The binder covers a surface made mostly of loops, bordered by short pieces of strand and helix, on ribosomal RNA small subunit methyltransferase G from Gammaproteobacteria. All structures and binding effects described here are computational predictions, and none of the binders has been made or assayed.

Target sequence: MAQPHIQPPPLQRLTDGIARLGLSLPPDAPARLLAYQAELQKWNLAYNLTAVRDPEEMLVRHLLDSLSLLPLLDALCAARPDGAPRILDVGAGAGLPCIPLAIARPDWALTGLDSNGKKARFMRHVQRSLGLDNFSVIEGRVEAVPTGEGYDFITSRAFASLEDFFQLTAGLLADDGIWLAMKGKLEAGELAAVPAGVAILETRPLRVPGLHEERHAVIAKPKKK

Starting minibinder, 84 residues: MKEEKLRELERFARAFLRLYEENPKQPNYDERRTRRIARRALETDFTEEQIEIIYRKLERRYKGLPKPEREALKRYVEEEKKKD

Backbone model:
Amino acid sequence: MAQPHIQPPPLQRLTDGIARLGLSLPPDAPARLLAYQAELQKWNLAYNLTAVRDPEEMLVRHLLDSLSLLPLLDALCAARPDGAPRILDVGAGAGLPCIPLAIARPDWALTGLDSNGKKARFMRHVQRSLGLDNFSVIEGRVEAVPTGEGYDFITSRAFASLEDFFQLTAGLLADDGIWLAMKGKLEAGELAAVPAGVAILETRPLRVPGLHEERHAVIAKPKKK
Amino acid sequence: MKEEKLRELERFARAFLRLYEENPKQPNYDERRTRRIARRALETDFTEEQIEIIYRKLERRYKGLPKPEREALKRYVEEEKKKD
């Protein structure tokens, strides 16, 4: 039998991916990201939180995929007067991308919203075990979330359609708020179905180190008046 | 017009910074974010539209403060006005 390939340790693979994304993270962030992944692996055995079972695939498909938003989000935040956004992640599931983002940017406020009780319990467990002071969980349906100050960014990774995403969350945006939808392949009809009151600012391909699938971010805002 | 709006924003920002300096406690996220917003308001040359956005963000923070802090902030803003 041929000798097996030797994989670099998970920490080195993660820091290599972070470097390929051009990111600067807090010194303890890579270790905390792996601690999050370890909790996800452990809980996934009992709760089926993600279909991705392989730890190597989780590192790419969950951690690096989540971090791939940061070059775009950092640029959008630099252009804003407040500098440190409040972000709502709708359909957060096991906390993707919101938990990796909260670890990577401790000065940002991340809220994970999911109606599934097992997923909400997992996110709360991670919040406590990692001490994520900038992360909070809302268990519920998006329609039932009270309006308040609003969110500077609303993200979604698993929302059914862009039309539904924009319609159901418009009341949760801050006055200067922006939608950021993560999509794999962009279907021609989906962009055409965007409501008339929504302006698409940009569709940007995302580079995820180690991933060979298409990833895109759709950036949108409400049209004025 | 821009000058007047900027002075109002600066007074509000200075009042917030004073509030946190004179009423020390373990900072939570909301306090850290508010300090950042206030400092940027004092350090950055903003357009008139940006001044309005920041003012509204600070105003919303003010409305969310517990009553003793809201009353203290009111006093600090009035004291800042007298310095003008």
């Amino acid at each position: 039998m041929a000798q097996p390939h030797i994989q670099p340790p998970p920490l080195q693979r993660l820091t290599d991916g972070i470097a390929r994304l051009g990111l600067s993270l807090p010194p303890d962030a890579p270790a905390r990201l792996l601690a999050y992944q370890a909790e996800l692996q452990k809980w996934n055995l009992a709760y089926n939180l993600t279909a991705v079972r392989d730890p190597e695939e989780m590192l790419v498909r969950h951690l690096l995929d989540s971090l791939s938003l940061l070059p775009l989000l950092d640029a959008l935040c630099a252009a804003r007067p407040d500098g440190a956004p409040r972000i709502l992640d709708v359909g957060a599931g096991a906390g993707l991308p919101c938990i990796p983002l909260a670890i990577a940017r401790p000065d940002w406020a991340l809220t994970g919203l999911d109606s599934n009780g097992k997923k909400a319990r997992f996110m709360r467990h991670v919040q406590r075990s990692l001490g994520l002071d900038n992360f909070s969980v809302i268990e519920g349906r998006v329609e039932a979330v009270p309006t308040g100050e609003g969110y500077d960014f609303i993200t979604s990774r698993a929302f059914a359609s862009l039309e539904d995403f924009f319609q159901l969350t418009a009341g949760l945006l801050a006055d200067d708020g922006i939608w950021l939808a993560m999509k794999g392949k962009l279907e021609a009809g989906e962009l055409a179905a965007v409501p008339a009151g929504v302006a698409i600012l940009e569709t940007r391909p995302l580079r995820v180190p180690g991933l060979h699938e298409e990833r895109h971010a759709v950036i949108a805002k409400p049209k004025k008046k | 017009m821009k000058e007047e709006k900027l002075r109002e924003l600066e007074r509000f920002a200075r009042a917030f910074l004073r509030l946190y300096e004179e009423n020390p406690k373990q900072p939570n996220y909301d306090e850290r974010r508010t300090r950042r917003i206030a400092r940027r308001a004092l350090e950055t040359d903003f357009t008139e539209e940006q001044i309005e956005i920041i003012y509204r963000k600070l105003e919303r923070r003010y409305k969310g403060l517990p009553k003793p802090e809201r009353e203290a902030l009111k006093r600090y803003v009035e004291e800042e006005k007298k310095k003008d």

Each variant adds substitutions to the baseline, the best design so far, and is compared with it. The first baseline is the starting design, which has no reliably modelled position on the target.

## Variant 1: positions 33 and 49

With R33Q in the binder's second helix and E49L in its third, the modelled interaction gets weaker. Each substitution removes a charge, but neither design docks convincingly, so the comparison is uncertain and no contact explains it. The starting design remains the baseline.

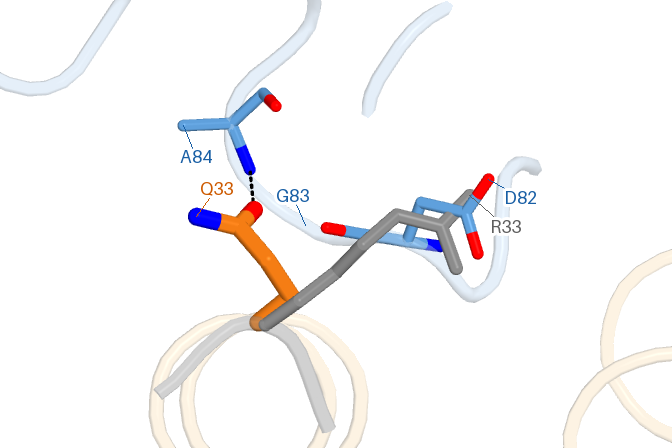
R33Q near target Asp82, Gly83 and Ala84, with the old binder laid onto the new pose; in the close-ups the old side chain is gray, the new one orange and the target's residues blue. These views use one predicted model apiece and draw its polar contacts as dashes; the text goes by what most predictions agree on, which may be fewer bonds.

## Variant 2: position 54

I54L, in the third helix, is predicted to strengthen binding. The binder now takes up a defined pose, with Leu54 resting against the target's Pro81 and Asp82. Leucine is the same size as isoleucine but branches farther from the backbone, which may suit both the helix and the shape of this target loop. I54L enters the baseline.

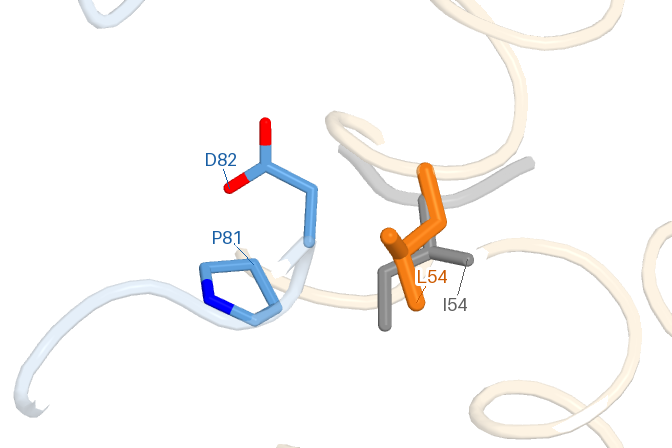
I54L beside target Pro81 and Asp82.

## Variant 3: positions 29 and 53

The variant carrying Y29E and I53L is predicted to bind worse. In the baseline, Tyr29 of the second helix hydrogen-bonds to the target backbone at Asp107 and Ala109 and lies against Trp108 and Ala109, while Ile53 of the third helix contacts target Asp176. The variant has no dependable pose. Glutamate may be a poor replacement for a ring near the acidic Asp107, although I53L could also be responsible. Both are dropped.

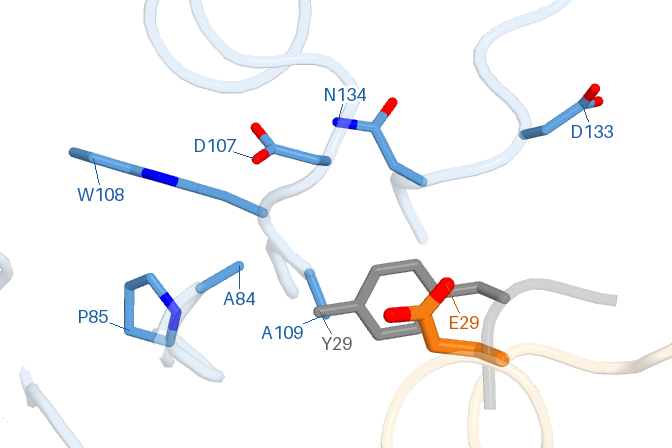
Y29E with target Ala84, Pro85, Asp107, Trp108, Ala109, Asp133 and Asn134.

## Variant 4: positions 29 and 36

Y29M and R36L, both in the second helix, make the modelled interaction stronger. Met29 gives up the tyrosine's hydrogen bonds and its contact with target Trp108, settling against Ala109 and Asn134. Leu36 keeps the arginine's contact with target Ala84 and adds Gly83, which binder Arg40 now also touches. Uncharged packing thus appears sufficient at position 29, though the gain cannot be assigned to either substitution. Both are carried forward.

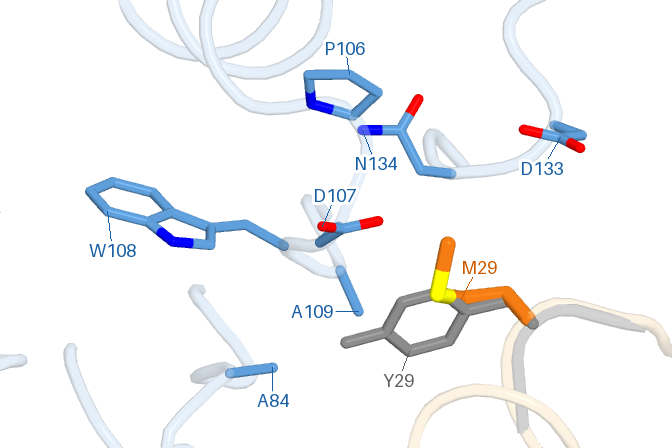
Y29M with target Ala84, Pro106, Asp107, Trp108, Ala109, Asp133 and Asn134.

## Variant 5: positions 40 and 54

Together, R40L and L54I are predicted to weaken binding greatly. Baseline Arg40, in the second helix, hydrogen-bonds to the backbone of target Arg80 and Pro81 and leans on Asp82 and Gly83. A leucine side chain cannot make such bonds, and L54I undoes the substitution that first gave a defined pose. Either change could explain why the variant no longer docks reliably, and neither is kept.

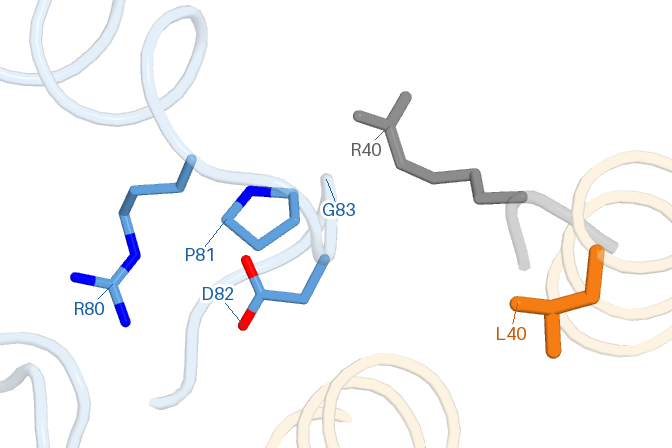
R40L near target Arg80, Pro81, Asp82 and Gly83, with the variant laid onto the earlier design's pose.

## Variant 6: position 46

F46L, in the loop between the second and third helices, gives a weaker modelled interaction. Phe46 sits against target Pro81, whereas Leu46 makes no lasting contact, and binder Arg40 shifts its packing from Gly83 to Pro81. Aromatic rings pair well with proline, and the smaller leucine probably falls short of it. Phe46 stays.

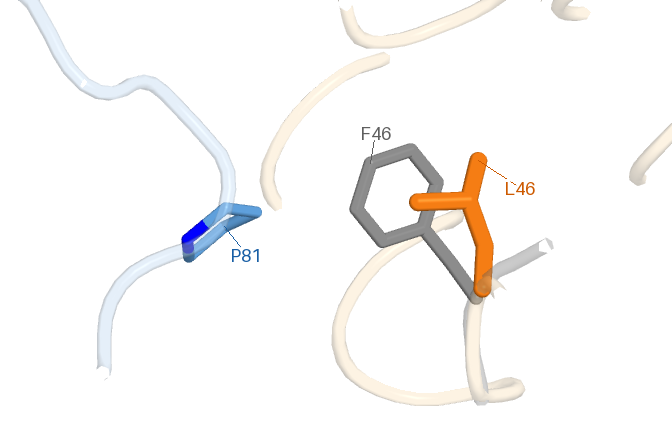
F46L beside target Pro81.

## Variant 7: positions 33, 36 and 54

Combining R33Q, L36F and L54I yields a design predicted to bind much worse. Baseline Arg33 forms a salt bridge with target Asp152 and a hydrogen bond to the backbone of Ala84, and it lies against Arg86 despite their like charges. Glutamine cannot form that bridge, phenylalanine may crowd the target's Gly83 and Ala84, and Leu54 is again removed from Pro81 and Asp82. The variant has no trustworthy pose to separate these possibilities, and the baseline stands.

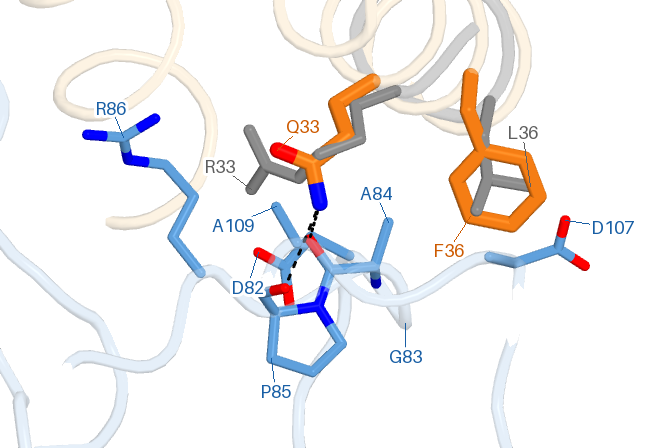
R33Q and L36F with target Asp82, Gly83, Ala84, Pro85, Arg86, Asp107 and Ala109.

## Variant 8: position 56

R56H, in the third helix, leaves the modelled interaction essentially unchanged. Arg56 forms a salt bridge with target Asp175, which the shorter, mostly neutral histidine only grazes. That bridge therefore seems to contribute little on its own. The baseline retains Arg56.

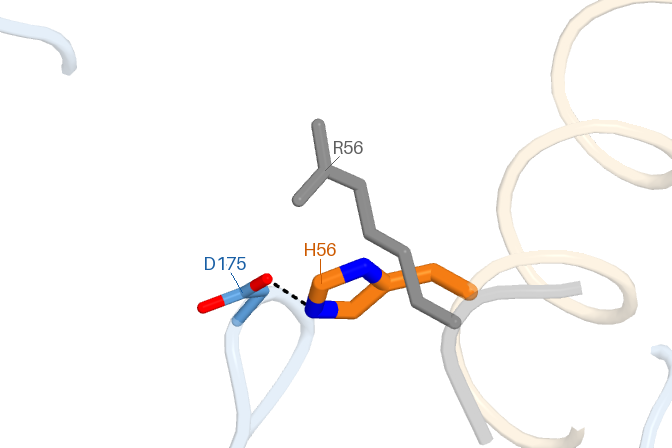
R56H beside target Asp175.

## Variant 9: positions 32, 35 and 36

With R32K, R35E and L36R, all in the second helix, the design is predicted to bind better. Lys32 loses the arginine's salt bridge to target Asp133, and position 35 has no persistent contact before or after. The restored Arg36 only brushes target Ala84 and Asp107, where leucine lay against Gly83 and Ala84.

Elsewhere, binder Asp30 gains a salt bridge with target Arg86, and binder Arg33 loses its hydrogen bond to Ala84. The new bridge may help, but the contacts at the substituted positions do not explain the gain. All three substitutions join the baseline.

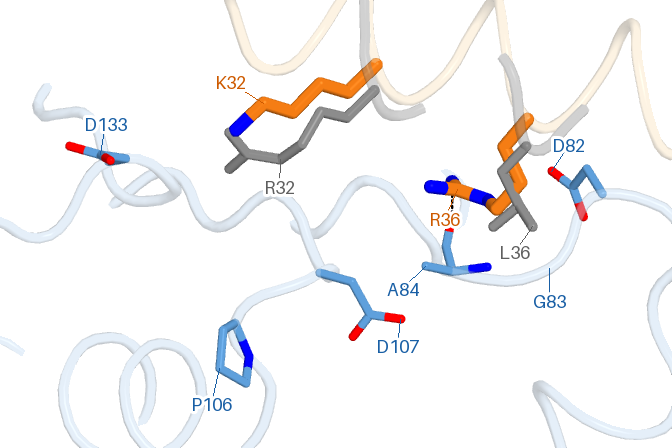
L36R and R32K with target Asp82, Gly83, Ala84, Pro106, Asp107 and Asp133.

## Variant 10: position 26

Q26S, in the loop before the second helix, has no appreciable effect on predicted binding. Neither side chain engages the target consistently, and the loss of packing between binder Arg61 and target Glu149 carries no evident cost. Gln26 is retained.

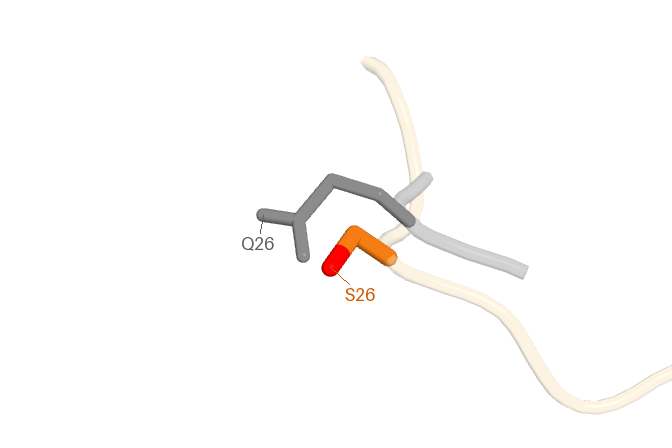
Q26S, with no target residue close enough to be drawn.

## Variant 11: positions 10 and 42

After E10K in the first helix and L42D in the second, the modelled interaction gets much stronger. Neither position holds a contact with the target, before or after. Binder Pro27 now meets target Asp133, and Arg33 packs against Asp82 and regains its hydrogen bond to the Ala84 backbone. Binder Ile37 and Lys57 stop packing against Asp82.

The effect appears indirect, perhaps a change in how the helices sit together, and the share of each substitution is unknown. Both are adopted.

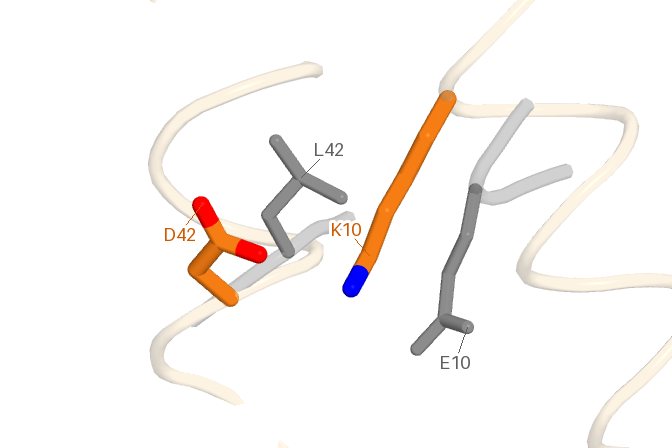
E10K and L42D, with no target residue close enough to be drawn.

## Variant 12: position 57

K57L, in the third helix, is predicted to weaken binding sharply. Although close to the target's positive Arg80, Lys57 forms salt bridges with Asp82, Asp152 and Asp176 and lies against Glu149. With leucine, no reliable pose remains. The likely reason is that this cluster of carboxylates needs a positive partner, which a hydrocarbon side chain cannot supply. Lys57 is kept.

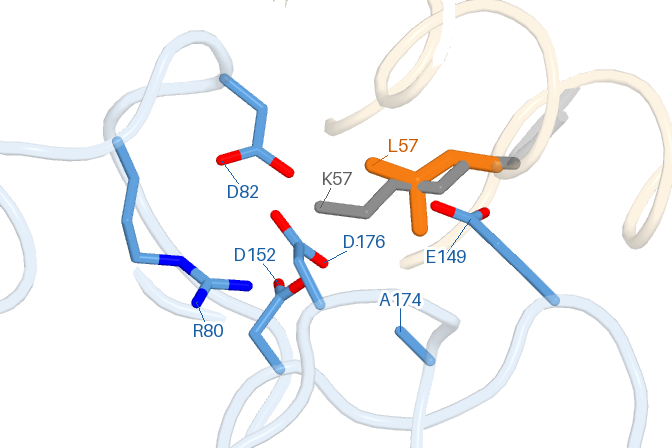
K57L near target Arg80, Asp82, Glu149, Asp152, Ala174 and Asp176, with the variant laid onto the earlier design's pose.

## Variant 13: positions 27 and 61

The pair P27K and R61D makes the modelled interaction far weaker. Pro27, in the loop before the second helix, rests on target Asp133, whereas Lys27 just skims Ser136. In the third helix, Arg61 contacts and forms a salt bridge with target Glu149, while Asp61 pairs with Arg86 instead.

Binder Arg60 gains contacts with target Thr147 and Gly150, but Arg33 loses its packing on Asp82, its hydrogen bond to Ala84 and its bridge to Glu149, and sits near the like charge of Arg86. Either the charge reversal or the loss of the rigid proline may displace the binder. Neither substitution is carried forward.

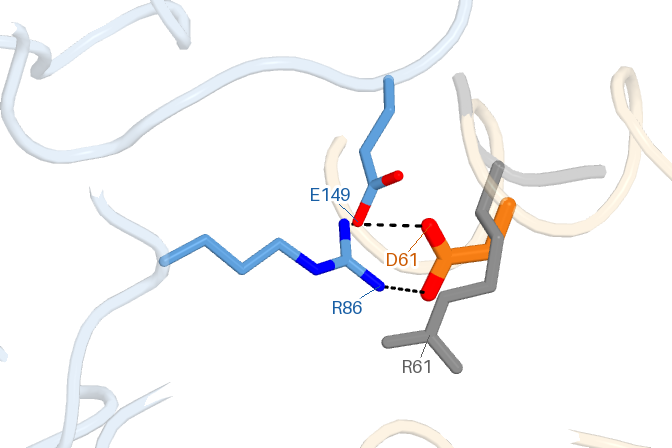
R61D with target Arg86 and Glu149.

## Variant 14: positions 36 and 56

A design with R36Q and R56P is predicted to bind far worse. Gln36 trades the arginine's packing on target Ala84 for a hydrogen bond to its backbone and contact with Gly83. Pro56 loses both the packing and the salt bridge with target Asp175. Binder Ile37 and Ile53 gain contacts with Asp82 and Pro81, respectively, but Pro27 leaves Asp133, and Arg33 loses its packing on Asp82 and its bridge to Glu149.

Since histidine was tolerated at position 56, distortion of the third helix by proline is a likelier cause than the missing Asp175 bridge, though R36Q may contribute. The baseline is unchanged.

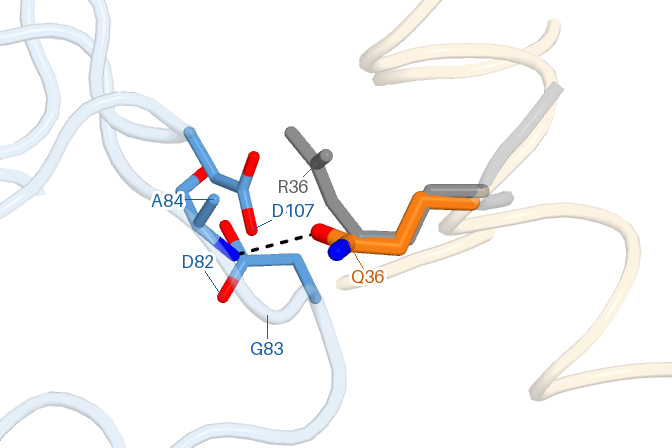
R36Q with target Asp82, Gly83, Ala84 and Asp107.

## Variant 15: positions 33 and 60

R33K and R60N together are predicted to weaken binding substantially. Lys33 preserves the arginine's bridges to target Asp82 and Asp152 and its hydrogen bond to Ala84, but loses the Glu149 bridge and the contact with Arg86. In the third helix, Asn60 still touches target Glu149 but lacks the arginine's bridge to Asp175 and its backbone hydrogen bonds to Gly148 and Leu173. Arginine's long reach and broad, charged tip plausibly matter at one or both positions. Both substitutions are discarded.

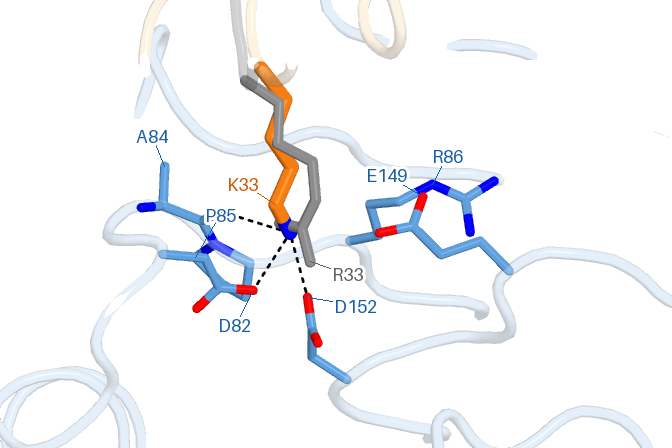
R33K with target Asp82, Ala84, Pro85, Arg86, Glu149 and Asp152.

## The resulting design

The best design is variant 11, which carries E10K, Y29M, R32K, R35E, L42D and I54L, with position 36 back at its original arginine. It has a confidently modelled interface and is predicted to bind far better than the starting design.

Final sequence: MKEEKLRELKRFARAFLRLYEENPKQPNMDEKRTERIARRADETDFTEEQIEILYRKLERRYKGLPKPEREALKRYVEEEKKKD

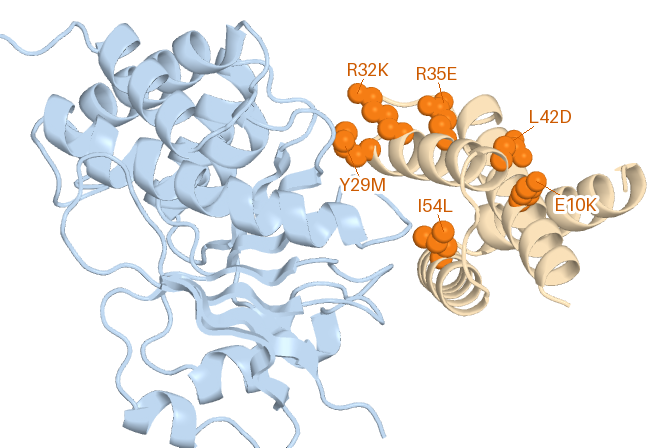
The whole final complex, with the target pale blue, the binder pale orange and the side chains that differ from the start as orange spheres.

## What this target favors

The predictions favor positive side chains on the binder's second and third helices, facing the target's Asp82, Glu149, Asp152, Asp175 and Asp176. Lys57 has the clearest individual support. Arg33, Arg60 and Arg61 also form salt bridges there, and Arg40 hydrogen-bonds to the Pro81 backbone, although these were only changed alongside other residues.

Around target Pro81, the models prefer hydrophobic side chains of particular shape: an aromatic ring at binder position 46 and leucine over isoleucine at 54. Toward the other edge, binder Met29 offers uncharged packing against Asp107, Ala109 and Asn134, Pro27 meets Asp133, and Asp30 pairs with Arg86. Binder Lys10 and Asp42 are favored as a pair despite making no steady contact.

The predictions argue against removing the charge at position 57 or shrinking Phe46. With less certainty, they also disfavor shortening or neutralizing the arginines at 33, 40 and 60, placing an acid at 29 or 61, and putting proline within the third helix.